# Editing a nanobody against an Alcanivorax DsrE/DsrF-like protein

The target, a DsrE/DsrF-like protein or one domain of it: MANHTLYIATGSHPFSSQFQEMLDMLLTGAAFGQATTLWLTPPALATLKLCPNDTLMQLADFGVRCVTEKPGRGENTTAATPCPVSADPLGYDELLSLRTQCDQILVF

The starting nanobody: DVQLQASGGGSVQAGGSLRLSCVASQNISSFLTVGWYRQVPGSQRERVALIFREILQYAGSVEGRFTISRDNAKNSIYLQMNNLKPEDSAVYYCRASSRHLYWGQGTQVTVSS

Predicted starting complex, target first:
């Protein structure tokens, strides 16, 4: 059985203690071999575009998977924010499946 | 801006050793990670060794043969490479990371059979 932790970033400012706590937790867990996925929601992507944090560029070195949401039709005034890091864009069904596979879900 | 200067590359015979050094222009203890990466032409840079806090990580192909270390007082990161193999030939880069990624200039390592 894989222990899989999902981190959901909701838009905390990159200089906030909440964002730094998220990075410390996910990188530490991944460094000890935990399967780790970071979900960057649209607000988190927007915040990162305005305040870049290149620390996220090293997620792959730790084996962390980064995912985003594909643009939805119901968000016609909200364009997909370009991801500042390499990430897999997932649809609703794929995100739901990911959530059901994870043993722990943490929201930041 | 952070500057990283890598040195210590060269040509050696298989089974030989090299020690790479990387000197940073600022205190290396301020970085989240420090490490060594390598690249052969036509490929992406790959992690060789990384220090994250007190945790050392190595690529499987070098574990047991390479040792990463750092000396905070000298702002230096080292890679001791023992029992070198021809497949270890590459350009080696040091990297430091915080909010930004900083790369050193490459140093060529060539291992002949």
């Amino acid at each position: 059985m894989a222990n899989h932790t999902l981190y959901i970033a909701t838009g905390s400012h990159p200089f906030s203690s909440q964002f730094q706590e998220m990075l410390d937790m996910l990188l530490t867990g991944a460094a000890f071999g935990q399967a780790t996925t970071l979900w960057l929601t649209p607000p988190a992507l927007a915040t990162l575009k305005l305040c870049p944090n290149d620390t996220l560029m090293q997620l792959a070195d730790f084996g962390v998977r980064c995912v985003t949401e594909k643009p939805g039709r119901g968000e016609n005034t909200t364009a997909a924010t370009p991801c500042p890091v390499s990430a897999d864009p997932l649809g609703y069904d794929e995100l739901l499946s990911l959530r059901t596979q994870c043993d722990q879900i943490l929201v930041f | 801006d952070v500057q990283l200067q890598a040195s210590g590359g060269g040509s050696v015979q298989a089974g030989g050793s090299l020690r790479l050094s990387c000197v940073a222009s600022q205190n290396i203890s301020s970085f989240l990670t420090v490490g060594w990466y390598r690249q052969v032409p036509g490929s992406q840079r790959e992690r060789v060794a990384l220090i994250f806090r007190e945790i050392l990580q190595y690529a499987g192909s070098v574990e047991g043969r390479f040792t990463i270390s750092r000396d905070n007082a000298k702002n230096s990161i080292y890679l001791q490479m023992n029992n070198l193999k021809p497949e270890d030939s590459a350009v080696y880069y040091c990297r430091a990371s915080s909010r930004h990624l900083y790369w050193g200039q490459g140093t060529q390592v060539t291992v002949s059979s």

The target site includes helical residues Q20, L23, D24, L27, T28, A31, F32, D54, T55, Q58, D61 and F62, plus loop residues F15, P52 and N53. Edits are always to the nanobody, numbered sequentially rather than by an antibody scheme, and CDR1 to CDR3 are its binding loops.

All structures and binding outcomes here are computational predictions, with nothing measured. Each trial is compared with the current lead, initially the starting nanobody, which has no reliably modelled position on the target.

## 1. What does F52→Y + I55→D + L101→D do?

It is predicted to weaken binding. CDR2 gains a hydroxyl, and acids replace hydrophobic side chains in CDR2 and CDR3. Neither version docks convincingly, so contacts cannot explain the result.

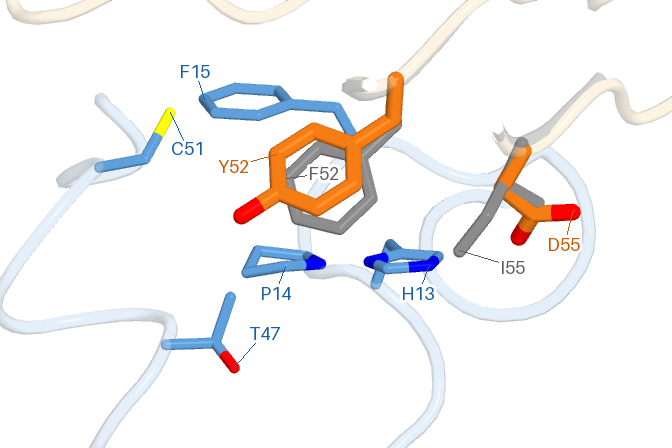
F52→Y + I55→D near target H13, P14 and F15, with the old binder laid onto the new pose (old side chains gray, new orange, target blue). Only one of the repeated predictions is pictured each time, with dashes for its possible hydrogen bonds; some don't hold up in repeat predictions, and the text doesn't count them.

## 2. How does F52→Y + I55→V + R95→H fare?

Binding is predicted to weaken. Position 55 stays hydrophobic this time, while CDR3 loses an arginine's charge, but placement remains too uncertain to interpret.

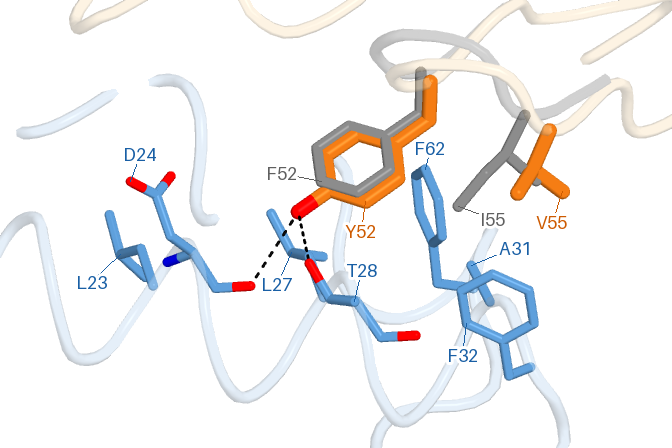
F52→Y + I55→V near target L27, A31, F32 and F62.

## 3. What comes of F52→W + L101→R?

Predicted binding is about unchanged. A larger CDR2 ring and an extra CDR3 charge yield no dependable pose, and the current lead stays.

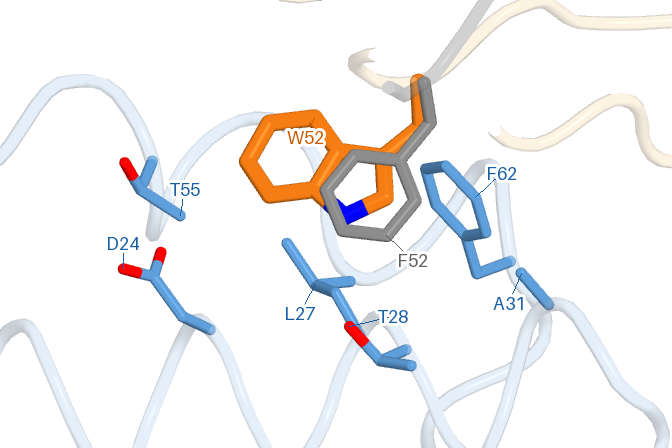
F52→W near target L27, T28 and F62.

## 4. What happens with I28→V + F52→P + L56→I?

These edits are predicted to weaken binding. Proline constrains the CDR2 backbone, while the other swaps, in CDR1 and CDR2, are conservative. Without a trustworthy complex, the cause is unknown.

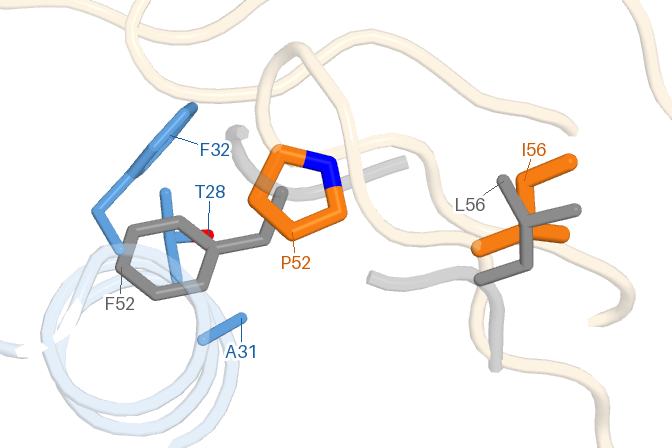
F52→P + L56→I near target T28, A31 and F32, with the old binder laid onto the new pose.

## 5. What is the effect of L50→P + S98→N?

The pair is predicted to weaken binding. It puts proline in CDR2 and an amide in CDR3, again with no credible contacts to compare.

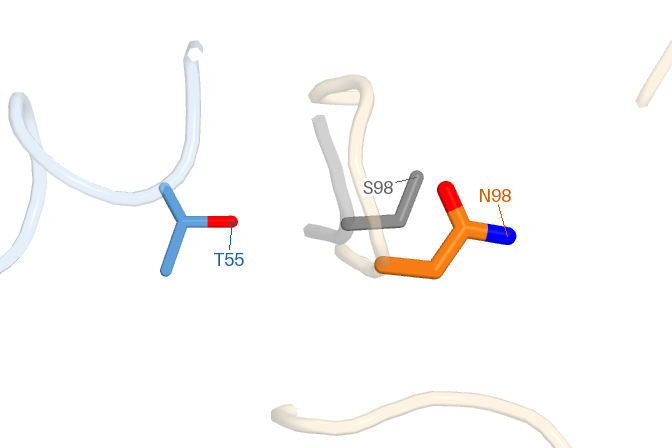
S98→N near target T55.

## 6. What does L32→Y + R53→K do?

It is predicted to strengthen binding and becomes the current lead. The nanobody now has a well-defined pose. Its Y32, in CDR1, brushes target Q20, L23 and L27, while its K53, in CDR2, forms a salt bridge with target D24. Tyrosine suits a partly polar surface and lysine complements an acid, but either edit could be responsible.

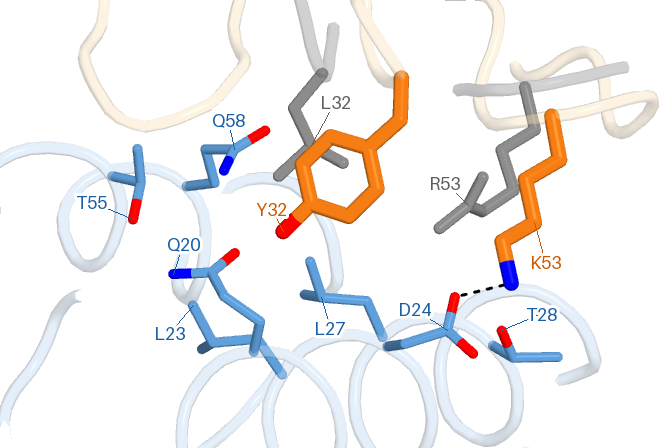
L32→Y + R53→K near target Q20, L23, D24 and L27.

## 7. How does F52→I + S98→T fare?

Predicted binding weakens sharply, and the pose becomes unreliable. In the current lead, F52 rests against target L27, T28 and F62, while the nanobody's S98 only grazes target T55. Losing the ring's broad surface is the likelier cause, though the edits are not separated.

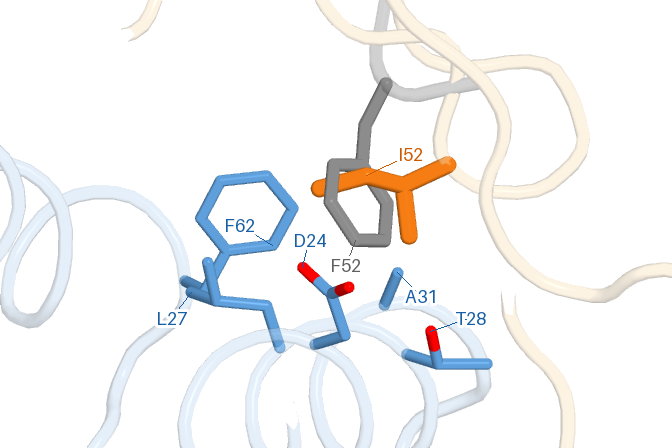
F52→I near target L27, T28 and F62.

## 8. What comes of I55→H + Q57→L + S97→T?

The combination is predicted to strengthen binding greatly and becomes the current lead. Histidine lies against target A31 and F32, as isoleucine did. Leucine gives up glutamine's contact with target A31 but offers target F62 a nonpolar partner. Threonine settles against target T55, which serine only skimmed along with Q58.

The nanobody's Y32 also gains hydrogen bonds to target D24 and packing against target L27, while its H100 and L101 lose contacts with target F15 and D54, respectively. The gain may reflect a better overall fit.

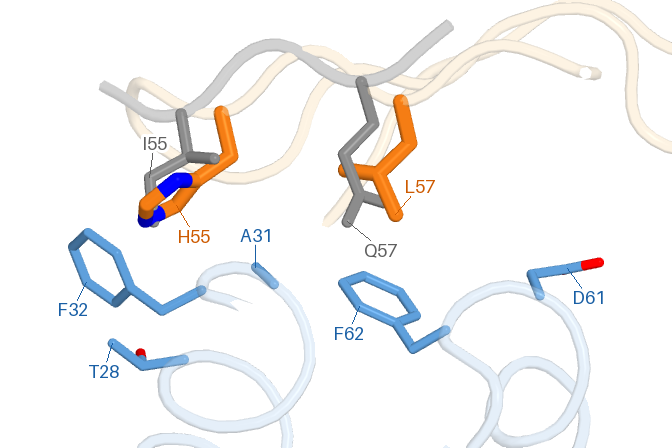
I55→H + Q57→L near target A31, F32 and F62.

## 9. What happens with Y32→N + T97→N + H100→N?

Binding is predicted to weaken substantially. Asparagine at 32 loses tyrosine's hydrogen bonds to target D24 and its packing against D24, L27 and T55. The nanobody's N100 also loses histidine's hydrogen bond to target D54. Its N97 bonds to the backbone of that aspartate, but this and other new contacts apparently cannot compensate.

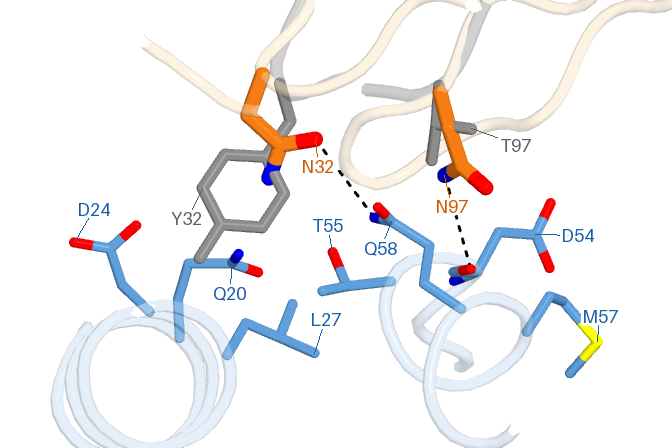
Y32→N + T97→N near target D24, L27, D54 and Q58.

## 10. What is the effect of F52→V + K53→T + T97→N?

It is predicted to weaken binding severely, leaving no reliable pose. The edits remove the ring that meets target L27, T28 and F62, a lysine now only brushing target D24 and T28, and the threonine against target T55. Lost packing is a plausible cause.

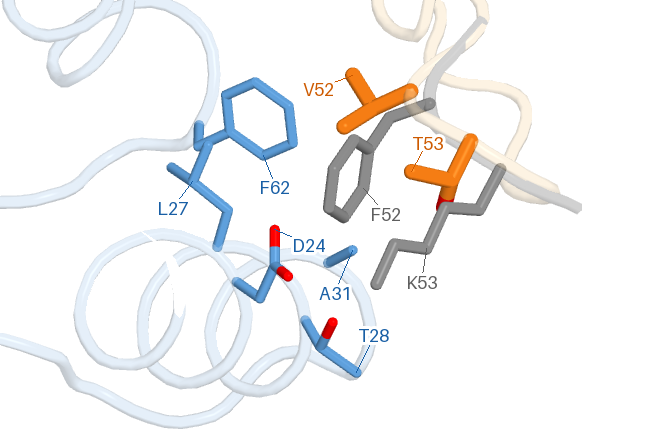
F52→V + K53→T near target D24, L27 and F62, with the variant laid onto the earlier design's pose.

## 11. What does L50→V + S98→N do?

Predicted binding weakens markedly. Leucine reaches target F62, whereas the shorter valine keeps no consistent contact. The nanobody's N98 gains a backbone hydrogen bond to target T55, but its H100 loses the bond to target D54. Reach may matter at position 50.

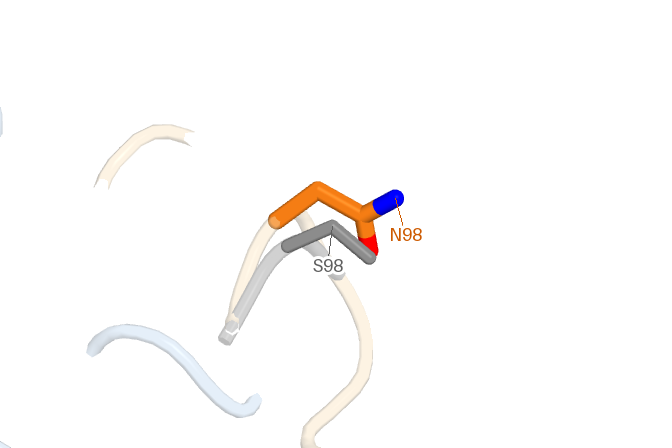
S98→N, with no target residue close enough to draw.

## 12. How does R95→Q + L101→S fare?

These CDR3 edits are predicted to strengthen binding, making a new current lead. Position 95 trades a salt bridge with target D61 for a hydrogen bond to target Q58. Position 101 leaves target M57 to sit against D54, bonding to it through the nanobody's backbone.

The nanobody's Y37 and T97 also engage target Q58, although its H100 loses the bond to target D54. Smaller, neutral side chains may let the loop fit this polar patch more closely.

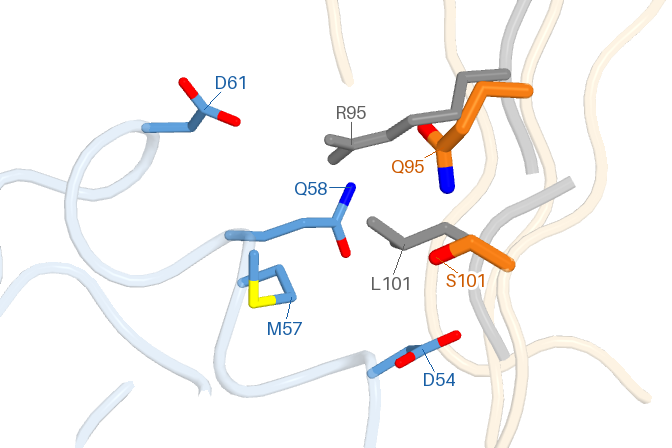
L101→S + R95→Q near target D54, M57, Q58 and D61.

## 13. What comes of Y32→L + F52→L + H55→I?

The edits are predicted to weaken binding. Leucine at 32 cannot make tyrosine's hydrogen bonds to target Q20 and D24, and packs only against D24. Positions 52 and 55 keep their partners, while the nanobody's Q95 loses its bond to target Q58. The missing hydrogen bonds may explain the decline.

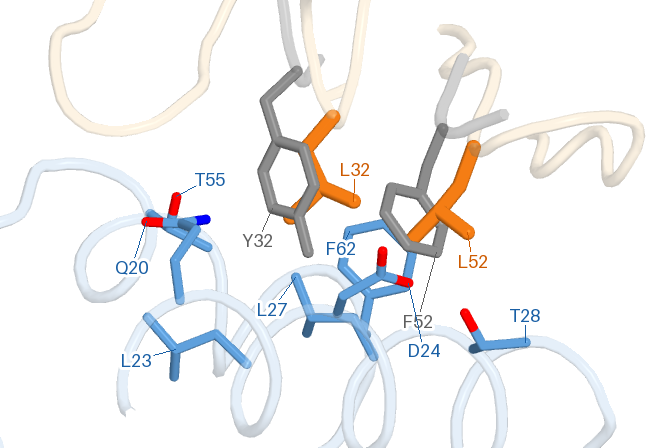
Y32→L + F52→L near target Q20, D24, L27 and F62.

## 14. What happens with just Y32→L + F52→L?

Binding is predicted to weaken greatly. The nanobody's L32 meets target L27 and T55 without hydrogen bonds, and its L52 keeps target L27 and F62 but loses T28. Only position 55 differs from trial 13, so isoleucine there softens the predicted loss in this background. That cautions against crediting histidine for trial 8.

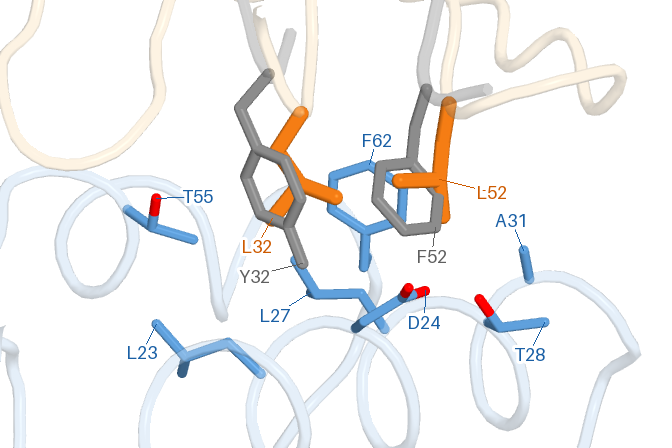
Y32→L + F52→L near target L27, T28, T55 and F62.

## 15. What is the effect of L50→F + K53→Q + L57→I?

Predicted binding weakens considerably. Phenylalanine adds contacts with target Q58 and D61, and isoleucine still meets target F62. Neutral glutamine, however, loses the salt bridge that lysine makes with target D24 in the current lead, and the nanobody's F52 slips off target T28. Lost charge pairing or crowding could outweigh the added contact.

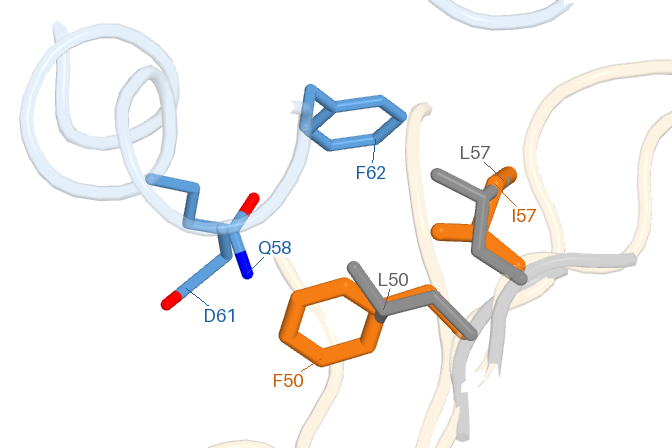
L50→F + L57→I near target Q58, D61 and F62.

## 16. What does Y32→Q + F52→I do?

It is predicted to weaken binding sharply, and the pose is no longer dependable. Both rings that meet target L27 are gone. Glutamine can hydrogen-bond, but probably cannot supply tyrosine's packing.

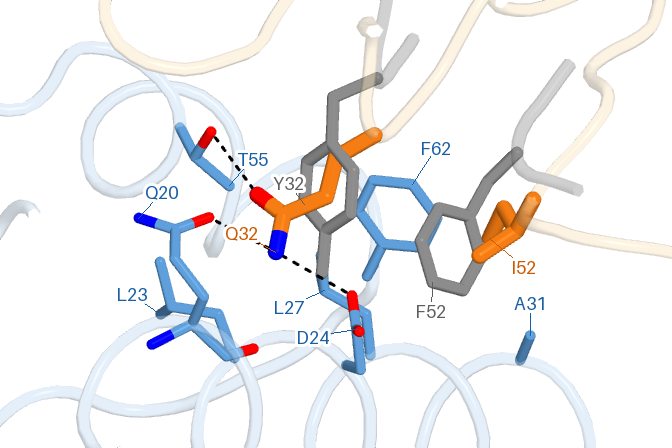
Y32→Q + F52→I near target D24, L27 and F62.

## 17. How does Y32→S + R99→Y fare?

Binding is predicted to weaken heavily. Serine keeps a hydroxyl but makes no lasting target contact. In CDR3, the new tyrosine replaces arginine's contact with target F15 by packing against P52 and N53 and bonding to the backbone of C51 and P52. These gains seem unable to offset losing the nanobody's Y32.

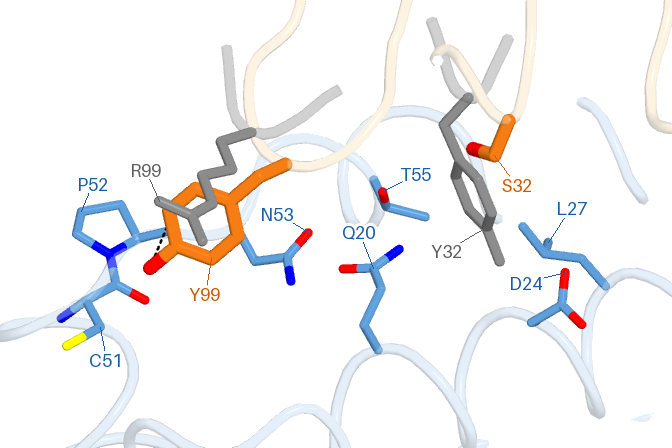
R99→Y + Y32→S near target D24, L27, P52 and N53.

## 18. What comes of Y32→V + Q95→Y?

The pair is predicted to weaken binding greatly, with no convincing pose. Valine lacks the reach and hydroxyl that served target Q20 and D24, while a bulky ring replaces the glutamine bonded to target Q58. Either could disturb the fit.

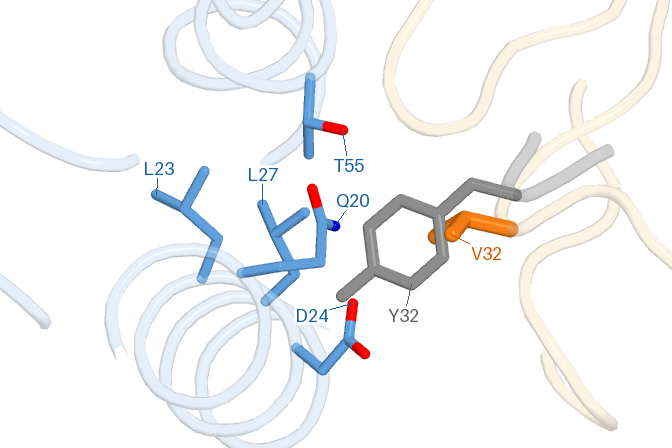
Y32→V near target Q20, D24 and L27.

## What does this target want from a binder?

The best design comes from trial 12 and is predicted to bind far more strongly than the start, with a confidently modelled interface. It carries L32→Y + R53→K + I55→H + Q57→L + R95→Q + S97→T + L101→S.

Its sequence: DVQLQASGGGSVQAGGSLRLSCVASQNISSFYTVGWYRQVPGSQRERVALIFKEHLLYAGSVEGRFTISRDNAKNSIYLQMNNLKPEDSAVYYCQATSRHSYWGQGTQVTVSS

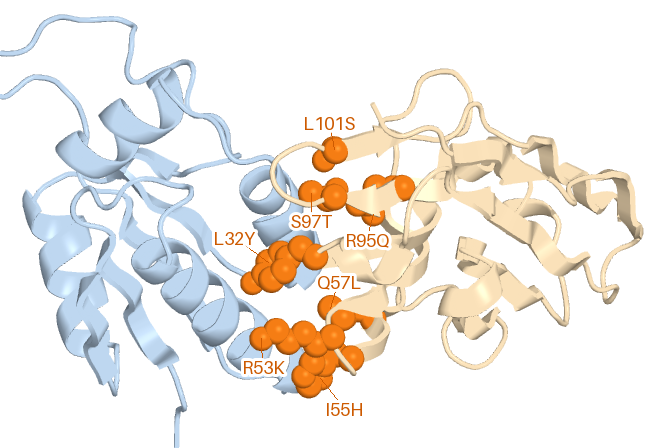
The final complex, with the target pale blue, the nanobody pale orange and side chains that differ from the start as orange spheres.

Edits always came in groups, so preferences at single positions are inferences. The predictions favor tyrosine at nanobody position 32, packing against target L23 and L27 while hydrogen-bonding to Q20 and D24, and lysine at nanobody position 53 to pair with that aspartate.

They also favor nonpolar cover for target F62 from the nanobody's L50, F52 and L57, with the ring extending to target L27 and T28. Histidine or isoleucine at nanobody position 55 can cover target A31 and F32.

Around target D54, T55 and Q58, the predictions favor neutral polar residues, namely the nanobody's Q95, T97 and S101, supported by CDR3 backbone hydrogen bonds. Its unedited T33, Y37 and R47 add bonds to target Q58 and D61.

The changes to avoid are replacing the nanobody's Y32 or exchanging its F52 for an aliphatic side chain. Once a pose is established, every such variant is predicted to bind more weakly, even when it gains contacts elsewhere.